Changing a nanobody against a RelE family toxin

The target is the RelE family toxin component of a toxin-antitoxin system from Mobiluncus mulieris.

Target sequence: MKKVVYSARAEQQLWELQDYIAVKSGFLDVGESFISEIVDFCDSMGELPLLGTLREDLRPGLRIVGFRRRVVIAYVARAKRIEILGVFYGGQDYESRLSTDGN

Starting nanobody, numbered sequentially along the chain: QVQLQESGGGLVQAGGSLRLSCAASGTIFSLLAMGWYRQAPGKQREWVAGINSRDITDYADFVKGRFTISRDNAKNTVFLQMNSLKPEDTAVYYCNRGKNARTPGKTPWGKGTQVTVSS

Folding the sequences together gives this model.
């Protein structure tokens, strides 16, 4: 079972998404619950790390998986850990953000 | 996976104080709500206190004014300061990574820490 870790980008994206949903819905609870579900899903990848689609055209070893139709989770499975590289919502252009030229 | 480890329980006389700790590992701690729950023998686990991702706290009526929840995000730790303890507070205390401050999430429960308050 692999340990799941989050990049600084992924952490910031999760915080921003929580805030966005809290503001849009008017309820912090709704934002918190949604982020909790994403984190639960990411934690589960420690048992099934190869579930996502390989996108080596964007970055070596990169995998992409959808969650709840509106969320794209970008990660890399290493020998002992899964690194969550980004959490993208809606129509965000994750492909340019994850290419070697996109920071 | 996320693992939760409760500590700080013990035997204390009524009117005394204890401070419980809950260490979390393997997750983003600061973005998530945390809660304390308790279960006495033969009873259902009940919510005691919660702290949301914005550090806003909430308490069950039976502990309000006596218990204080707090967190240290640098150490991934949640605390429950319990003052003015009563025999009715005797229970195993658990922490949980919640959906929100009042609702437990899917994170497995830890072993808990026993609090025993004698007359």
């Amino acid at each position: 079972m692999k340990k799941v870790v989050y990049s600084a980008r992924a952490e910031q994206q999760l915080w921003e998404l929580q805030d966005y949903i809290a503001v849009k819905s008017g309820f912090l609870d709704v934002g918190e619950s949604f982020i909790s579900e994403i984190v639960d899903f990411c934690d589960s990848m420690g048992e099934l790390p190869l579930l996502g689609t390989l996108r080596e055209d964007l970055r070596p070893g990169l995998r992409i998986v959808g969650f709840r139709r509106r969320v794209v989770i970008a990660y890399v499975a290493r020998a002992k850990r899964i690194e969550i590289l980004g959490v993208f919502y809606g129509g965000q252009d994750y492909e340019s953000r994850l290419s070697t030229d996109g920071n | 996976q996320v693992q939760l480890q409760e500590s700080g329980g013990g035997l204390v006389q009524a009117g005394g104080s204890l401070r419980l700790s809950c260490a979390a590992s393997g997750t983003i701690f600061s973005l998530l709500a945390m809660g304390w729950y308790r279960q006495a023998p033969g009873k259902q686990r009940e919510w005691v206190a919660g702290i949301n991702s914005r550090d806003i706290t909430d308490y069950a009526d039976f502990v309000k004014g006596r218990f204080t929840i707090s967190r240290d995000n640098a150490k991934n730790t949640v605390f429950l300061q319990m003052n003015s303890l009563k025999p009715e507070d005797t229970a195993v205390y658990y922490c949980n990574r919640g959906k929100n401050a009042r609702t437990p999430g899917k994170t497995p429960w830890g072993k808990g820490t026993q609090v025993t308050v004698s007359s």

All structures and binding outcomes here are computed predictions, not measurements.

The starting nanobody is the first template, meaning the best design so far. Its N52, in CDR2, only grazes target L28 and E32. Is N52→Y expected to improve, impair or maintain binding?

Prediction: It likely impairs binding, and the template stays. The tyrosine lies against L28 and E32, but binder R54 loses its hydrogen bond to target Q18 and binder R97 its salt bridge to target D43. The ring may shift the binder enough to cost more than it adds.

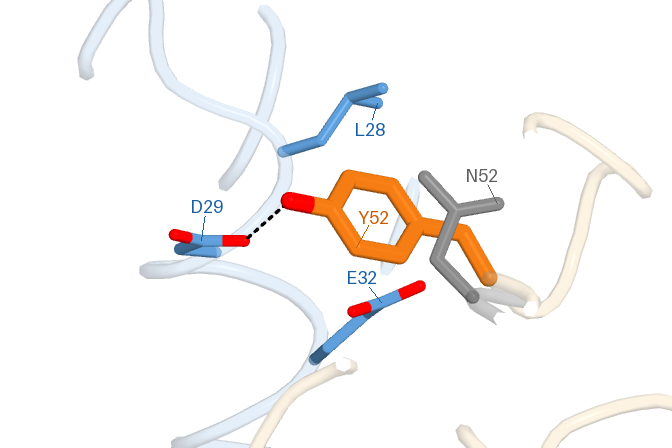
N52→Y beside target L28, D29 and E32, with the old side chain gray, the new one orange and target residues blue. Only one of the repeated predictions is pictured each time, with dashes for its possible hydrogen bonds; a bond that most other predictions lack is treated as absent in the text.

Binder I28, in CDR1, rests against target Y6 and E11. Binder R54, in CDR2, hydrogen-bonds to target Q18, forms a salt bridge with D19 and touches L28. Tighter or looser binding after I28→L/R54→S?

Prediction: Looser, so neither change is kept. The leucine adds contact with target L14 and V39, but the serine only brushes target L28. Giving up arginine's charge pairing and hydrogen bond is a plausible cause, although the two changes are not tested apart.

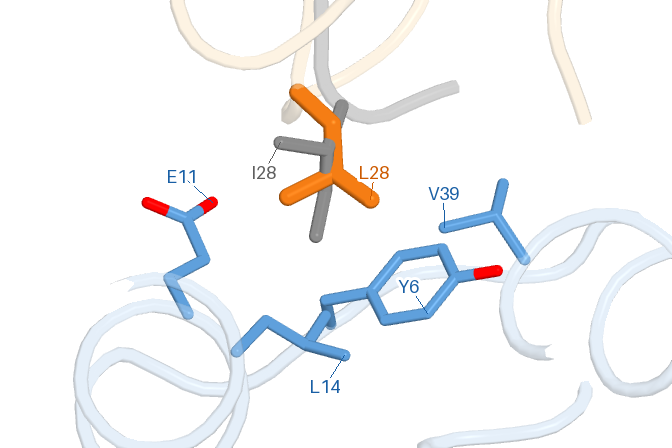
I28→L with target Y6, E11, L14 and V39.

Binder G26, in CDR1, makes only faint contact with target V4 and D43. How does G26→W alter recognition of the target?

Prediction: Recognition improves, and this mutant becomes the template. The tryptophan hydrogen-bonds to D43, and neighbouring binder T27 gains a hydrogen bond to the backbone of target Y6, although CDR2 loses bonds to target Q18 and E32. A large ring with an NH donor probably suits this spot because it can reach an acidic side chain that glycine hardly engages.

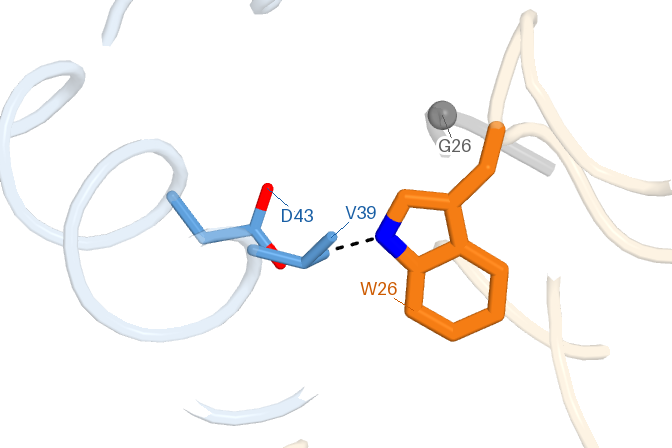
G26→W with target V39 and D43.

Binder K99, in CDR3, lies against target S33 and S36 and shares a backbone-to-backbone hydrogen bond with S33. Would a K99→T variant bind better or worse than the template?

Prediction: Neither, it is about the same, and the template stays. Threonine keeps the contact with S36 and drops those with S33, while binder S53 regains a hydrogen bond to target E32. The lysine has no salt bridge here, which may be why it is so easily replaced.

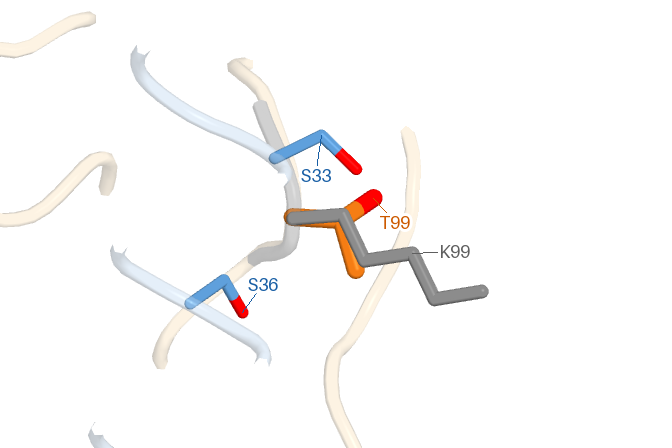
K99→T with target S33 and S36.

Binder I28 still rests on target Y6 and E11, while T107, in CDR3, skims target D40 and D43. Should I28→F/T107→I improve, impair or maintain binding?

Prediction: It likely impairs binding and is set aside. The phenylalanine finds no lasting contact, and the isoleucine only grazes D40. Binder W26 and T27 also lose their hydrogen bonds to the target. The ring may be too bulky for this part of CDR1, but a hydrophobic side chain near acidic D40 could share the blame.

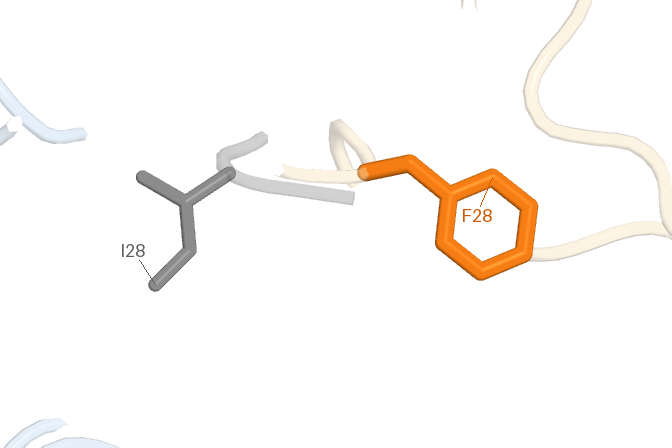
I28→F, with the old binder laid onto the new pose and no target residue close enough to draw.

Binder T27, in CDR1, sits against target V5 and hydrogen-bonds to the backbone of Y6, while T107 lightly touches target D40 and D43. Tighter or looser after T27→R/T107→S?

Prediction: Looser, and the template is unchanged. The arginine gives up threonine's contacts and only brushes target E11, the serine stays marginal at D40, and binder W26 loses its bond to D43. A short side chain with a hydroxyl seems better matched to this target strand, though the serine's share is unknown.

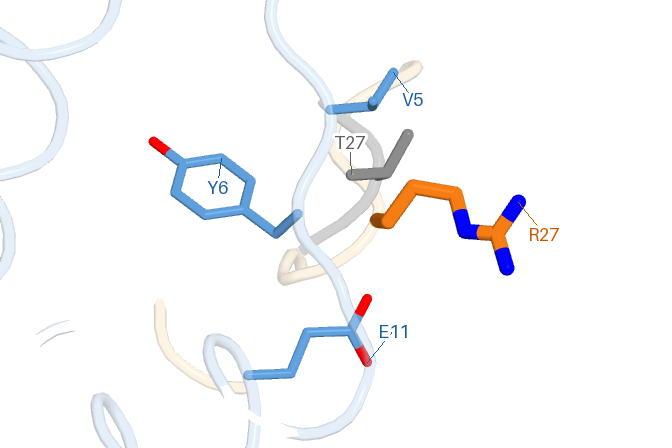
T27→R with target V5, Y6 and E11.

Binder L31, in CDR1, nestles against target L14, W15 and I35. Binder G105, in CDR3, just reaches target D40. What does L31→V/G105→S do to recognition?

Prediction: Recognition improves, and both changes join W26 in the template. Valine keeps the contacts with L14 and W15, and its backbone hydrogen-bonds to target Q18. Nearby, binder I28 gains contact with L14 and binder S30 bonds to target E11. The smaller hydrophobic side chain may let CDR1 settle closer to the helix. S105 only skims target S36 and D40, but a contribution from it cannot be excluded.

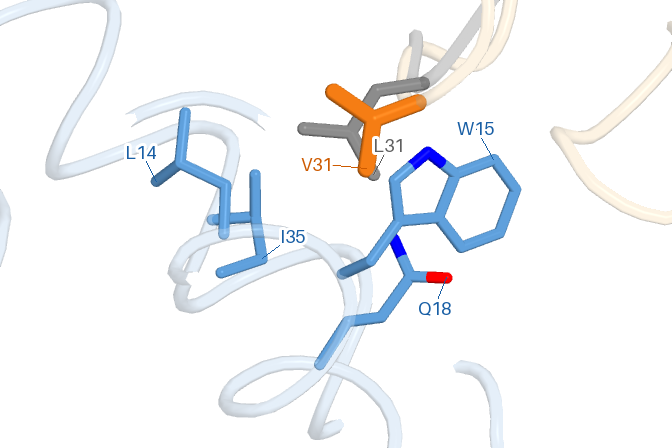
L31→V with target L14, W15, Q18 and I35.

Binder T27 retains its contact with target V5 and its bond to the Y6 backbone, and T107 remains at the fringe of target D40 and D43. Would T27→F/T107→N bind better or worse than the template?

Prediction: Much worse, and it is not carried forward. Phenylalanine still touches V5 but has no hydroxyl, and the bond to Y6 disappears, as does the one from binder W26 to D43. N107 remains peripheral. As with arginine, a large residue at 27 probably unsettles CDR1, though position 107 again changes alongside it.

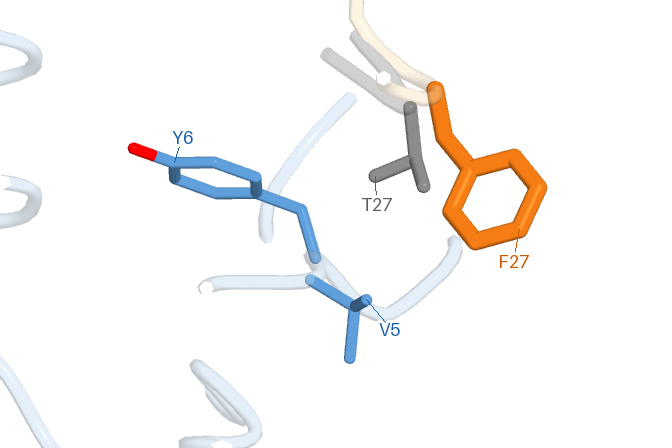
T27→F with target V5 and Y6.

Binder K99 shares a backbone hydrogen bond with target S33, and T103, also in CDR3, has no consistent contact. Is K99→R/T103→S likely to improve, impair or maintain binding?

Prediction: It likely maintains binding, so the template stays. Arginine keeps the backbone bond and lies along target S33 and S36, while S103 stays off the target. In this pose the arginine pairs with no acidic residue, so it may offer little that lysine does not.

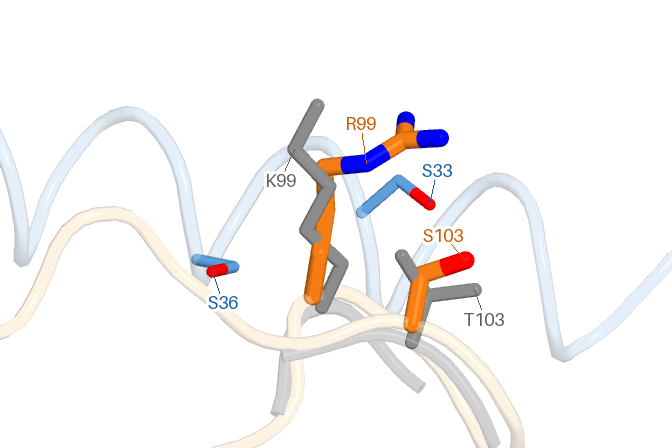
K99→R/T103→S with target S33 and S36.

Binder T57, in CDR2, makes no sustained contact with the target. Tighter or looser after T57→I?

Prediction: Neither, really, and the template keeps its threonine. Isoleucine does not engage the target either, and no other contacts change, as would be expected for a position outside the interface.

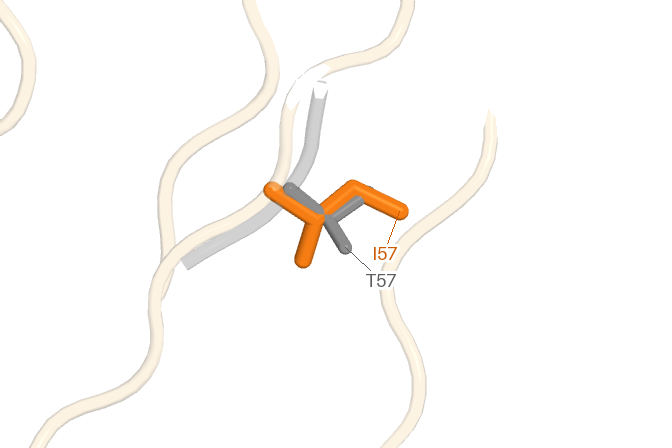
T57→I, with no target residue near enough to draw.

Binder K99 has its backbone bond to target S33, while T57 in CDR2 and R102 and T103 in CDR3 stay clear of the target. How does T57→I/K99→R/R102→G/T103→S alter recognition?

Prediction: Recognition improves, and the mutant becomes the template with all four changes. R99 now forms salt bridges with target D29 and E32, binder N100 hydrogen-bonds to D29, and binder W26 gains contact with target V39. The other three changed residues remain off the target. Since T57→I and K99→R/T103→S each made little difference before, the flexible glycine at 102 may let CDR3 turn the arginine toward the acidic pair. R102→G is never tried alone, so the gain belongs to the combination.

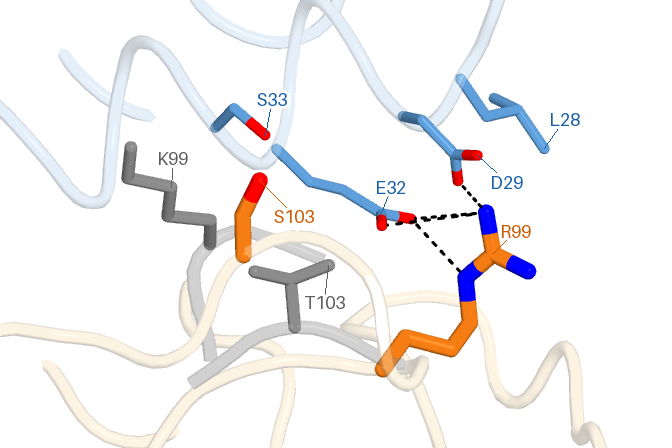
K99→R/T103→S with target L28, D29, E32 and S33, the old binder laid onto the new pose.

In CDR1, binder W26 touches target V39 and bonds to D43, S30 bonds to target E11, and L32 grazes target I35 and V39. Binder R99 pairs with target D29 and E32. Would W26→N/S30→H/L32→V/R99→I bind better or worse than the template?

Prediction: Far worse, so the template stands. N26 only brushes D43, H30 touches E11 without the hydrogen bond, V32 hardly reaches V39, and I99 has no lasting contact. Binder R97 also loses its bonds to target S36. Losing polar interactions in both loops probably explains the drop, but no single change can be blamed.

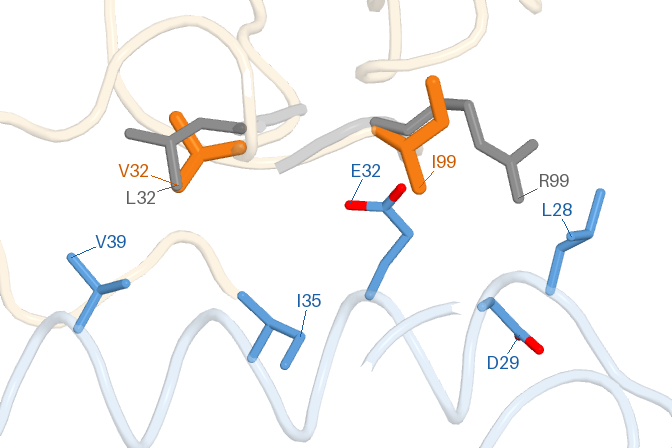
R99→I/L32→V with target L28, D29, E32, I35 and V39.

Binder W26 engages target V39 and D43, while V31 rests on target L14 and W15 with its backbone bonded to Q18. Does restoring the starting residues, W26→G/V31→L, improve, impair or maintain predicted binding?

Prediction: It likely impairs binding severely, and both reversions are dropped. Glycine has only faint contact with D43, and leucine still touches L14 and W15 but lacks the Q18 bond. Binder T27 leaves target V5 and Y6 and bonds to D43 instead. This suggests that tryptophan helps hold its neighbour in place, although the leucine may add to the loss.

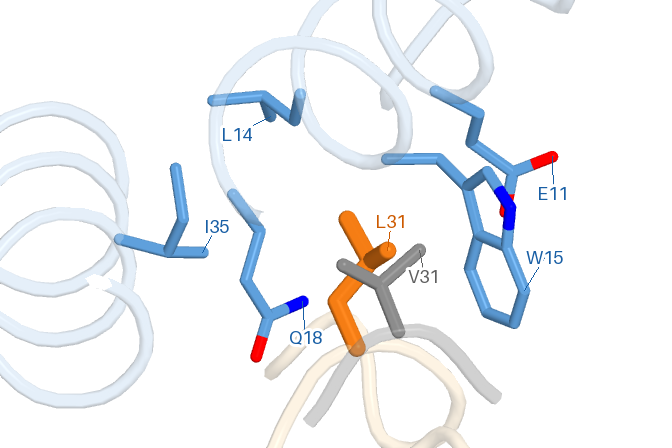
V31→L with target E11, L14, W15, Q18 and I35.

Binder I56, in CDR2, lightly touches target L28. Tighter or looser after I56→V?

Prediction: Neither, really, and the template keeps isoleucine. Valine sits more firmly against L28, while binder R99 and N100 lose their links to target D29. These shifts may offset each other, or D29 may matter little as long as R99 still pairs with E32.

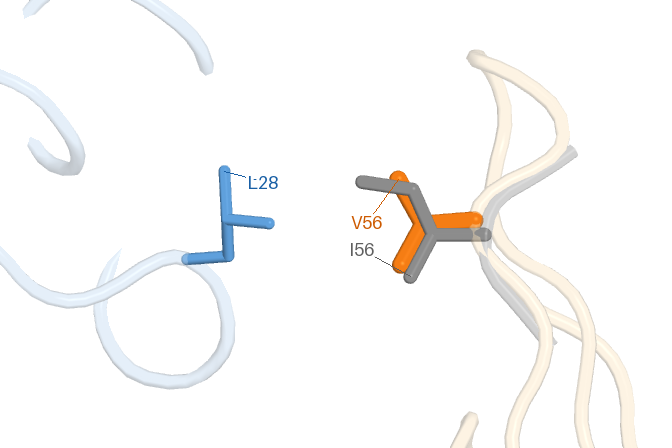
I56→V with target L28.

Binder R99 forms salt bridges with target D29 and E32, and S105 skims target S36 and D40. What happens to recognition with R99→T/S105→G?

Prediction: Recognition worsens, and the template stays. Threonine only grazes E32, glycine only grazes D40, and binder N100 loses its bond to D29. Threonine was tolerated in place of the unpaired lysine, but here it replaces an arginine with acidic partners. That probably accounts for the difference, though S105→G may contribute.

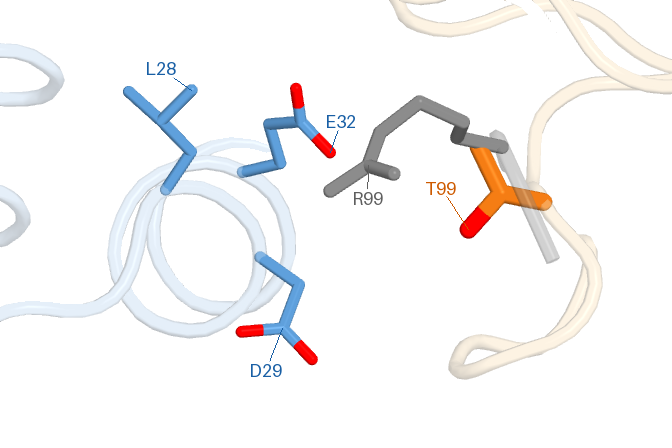
R99→T with target L28, D29 and E32.

Binder W26 contacts target V39 and D43, R99 pairs with target D29 and E32, S105 skims target S36 and D40, and D55 in CDR2 is off the target. Would W26→G/D55→G/R99→K/S105→G bind better or worse than the template?

Prediction: Much worse, and none of the changes is kept. G26 and G105 make only faint contacts, G55 makes none, and binder T27 again leaves target V5 and Y6. Lysine keeps the positive charge yet only brushes E32, perhaps because it lacks arginine's reach and broad hydrogen-bonding tip. The loss of tryptophan is probably a substantial part of the drop.

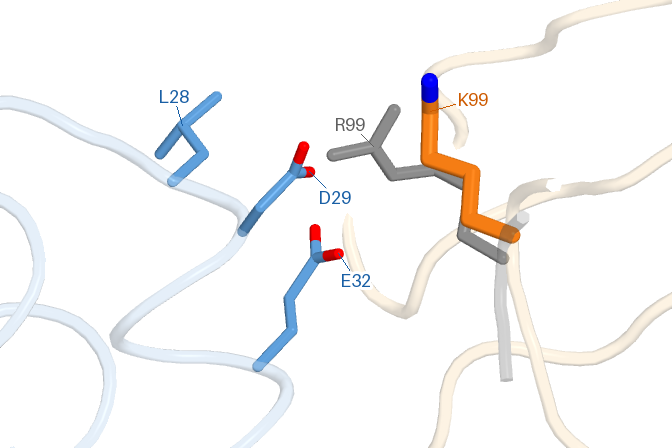
R99→K with target L28, D29 and E32.

The best design overall carries G26→W/L31→V/T57→I/K99→R/R102→G/T103→S/G105→S. It is predicted to bind far better than the starting nanobody, with a confidently modelled interface.

Final sequence: QVQLQESGGGLVQAGGSLRLSCAASWTIFSVLAMGWYRQAPGKQREWVAGINSRDIIDYADFVKGRFTISRDNAKNTVFLQMNSLKPEDTAVYYCNRGRNAGSPSKTPWGKGTQVTVSS

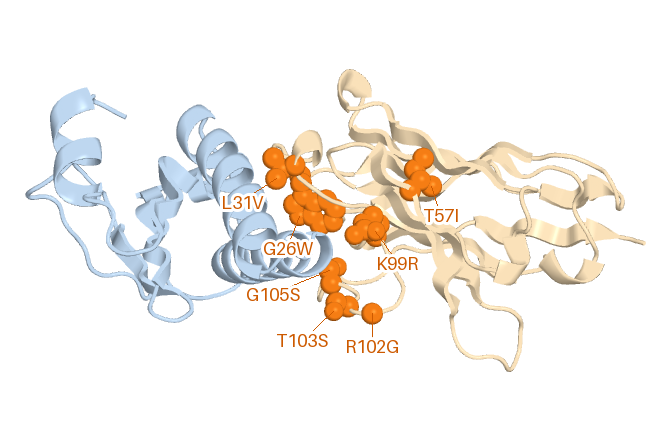
The whole final complex, with the target pale blue, the binder pale orange and side chains that differ from the start as orange spheres.

What does this target want from a binder? In CDR1, the predictions favor tryptophan at 26, covering target V39 and donating a hydrogen bond to D43; this is the only gain traced to a single change. They also favor a small hydroxyl side chain at 27 against the strand at target V5 and Y6, isoleucine at 28 against Y6, E11 and L14, serine at 30 for E11, and compact valine at 31 against L14 and W15.

Elsewhere, the favored design meets the target's acidic helical surface with arginines and polar groups. Binder R54 pairs with D19, R97 with D40, and R99 with D29 and E32, the last appearing only alongside G102. Binder N52, S53 and N100 hydrogen-bond to target E32, Q18 and D29 respectively, and the backbone of binder K106 bonds to D40. The conservative swaps at binder 56 and 57 make little predicted difference.

The predictions argue against tyrosine at 52 and, on evidence from combined changes, against shrinking W26, placing bulky residues at 27 or 28, or removing the paired arginines at 54 and 99. Every mutant that replaces T107 also fares worse, though always with a CDR1 change that could explain it.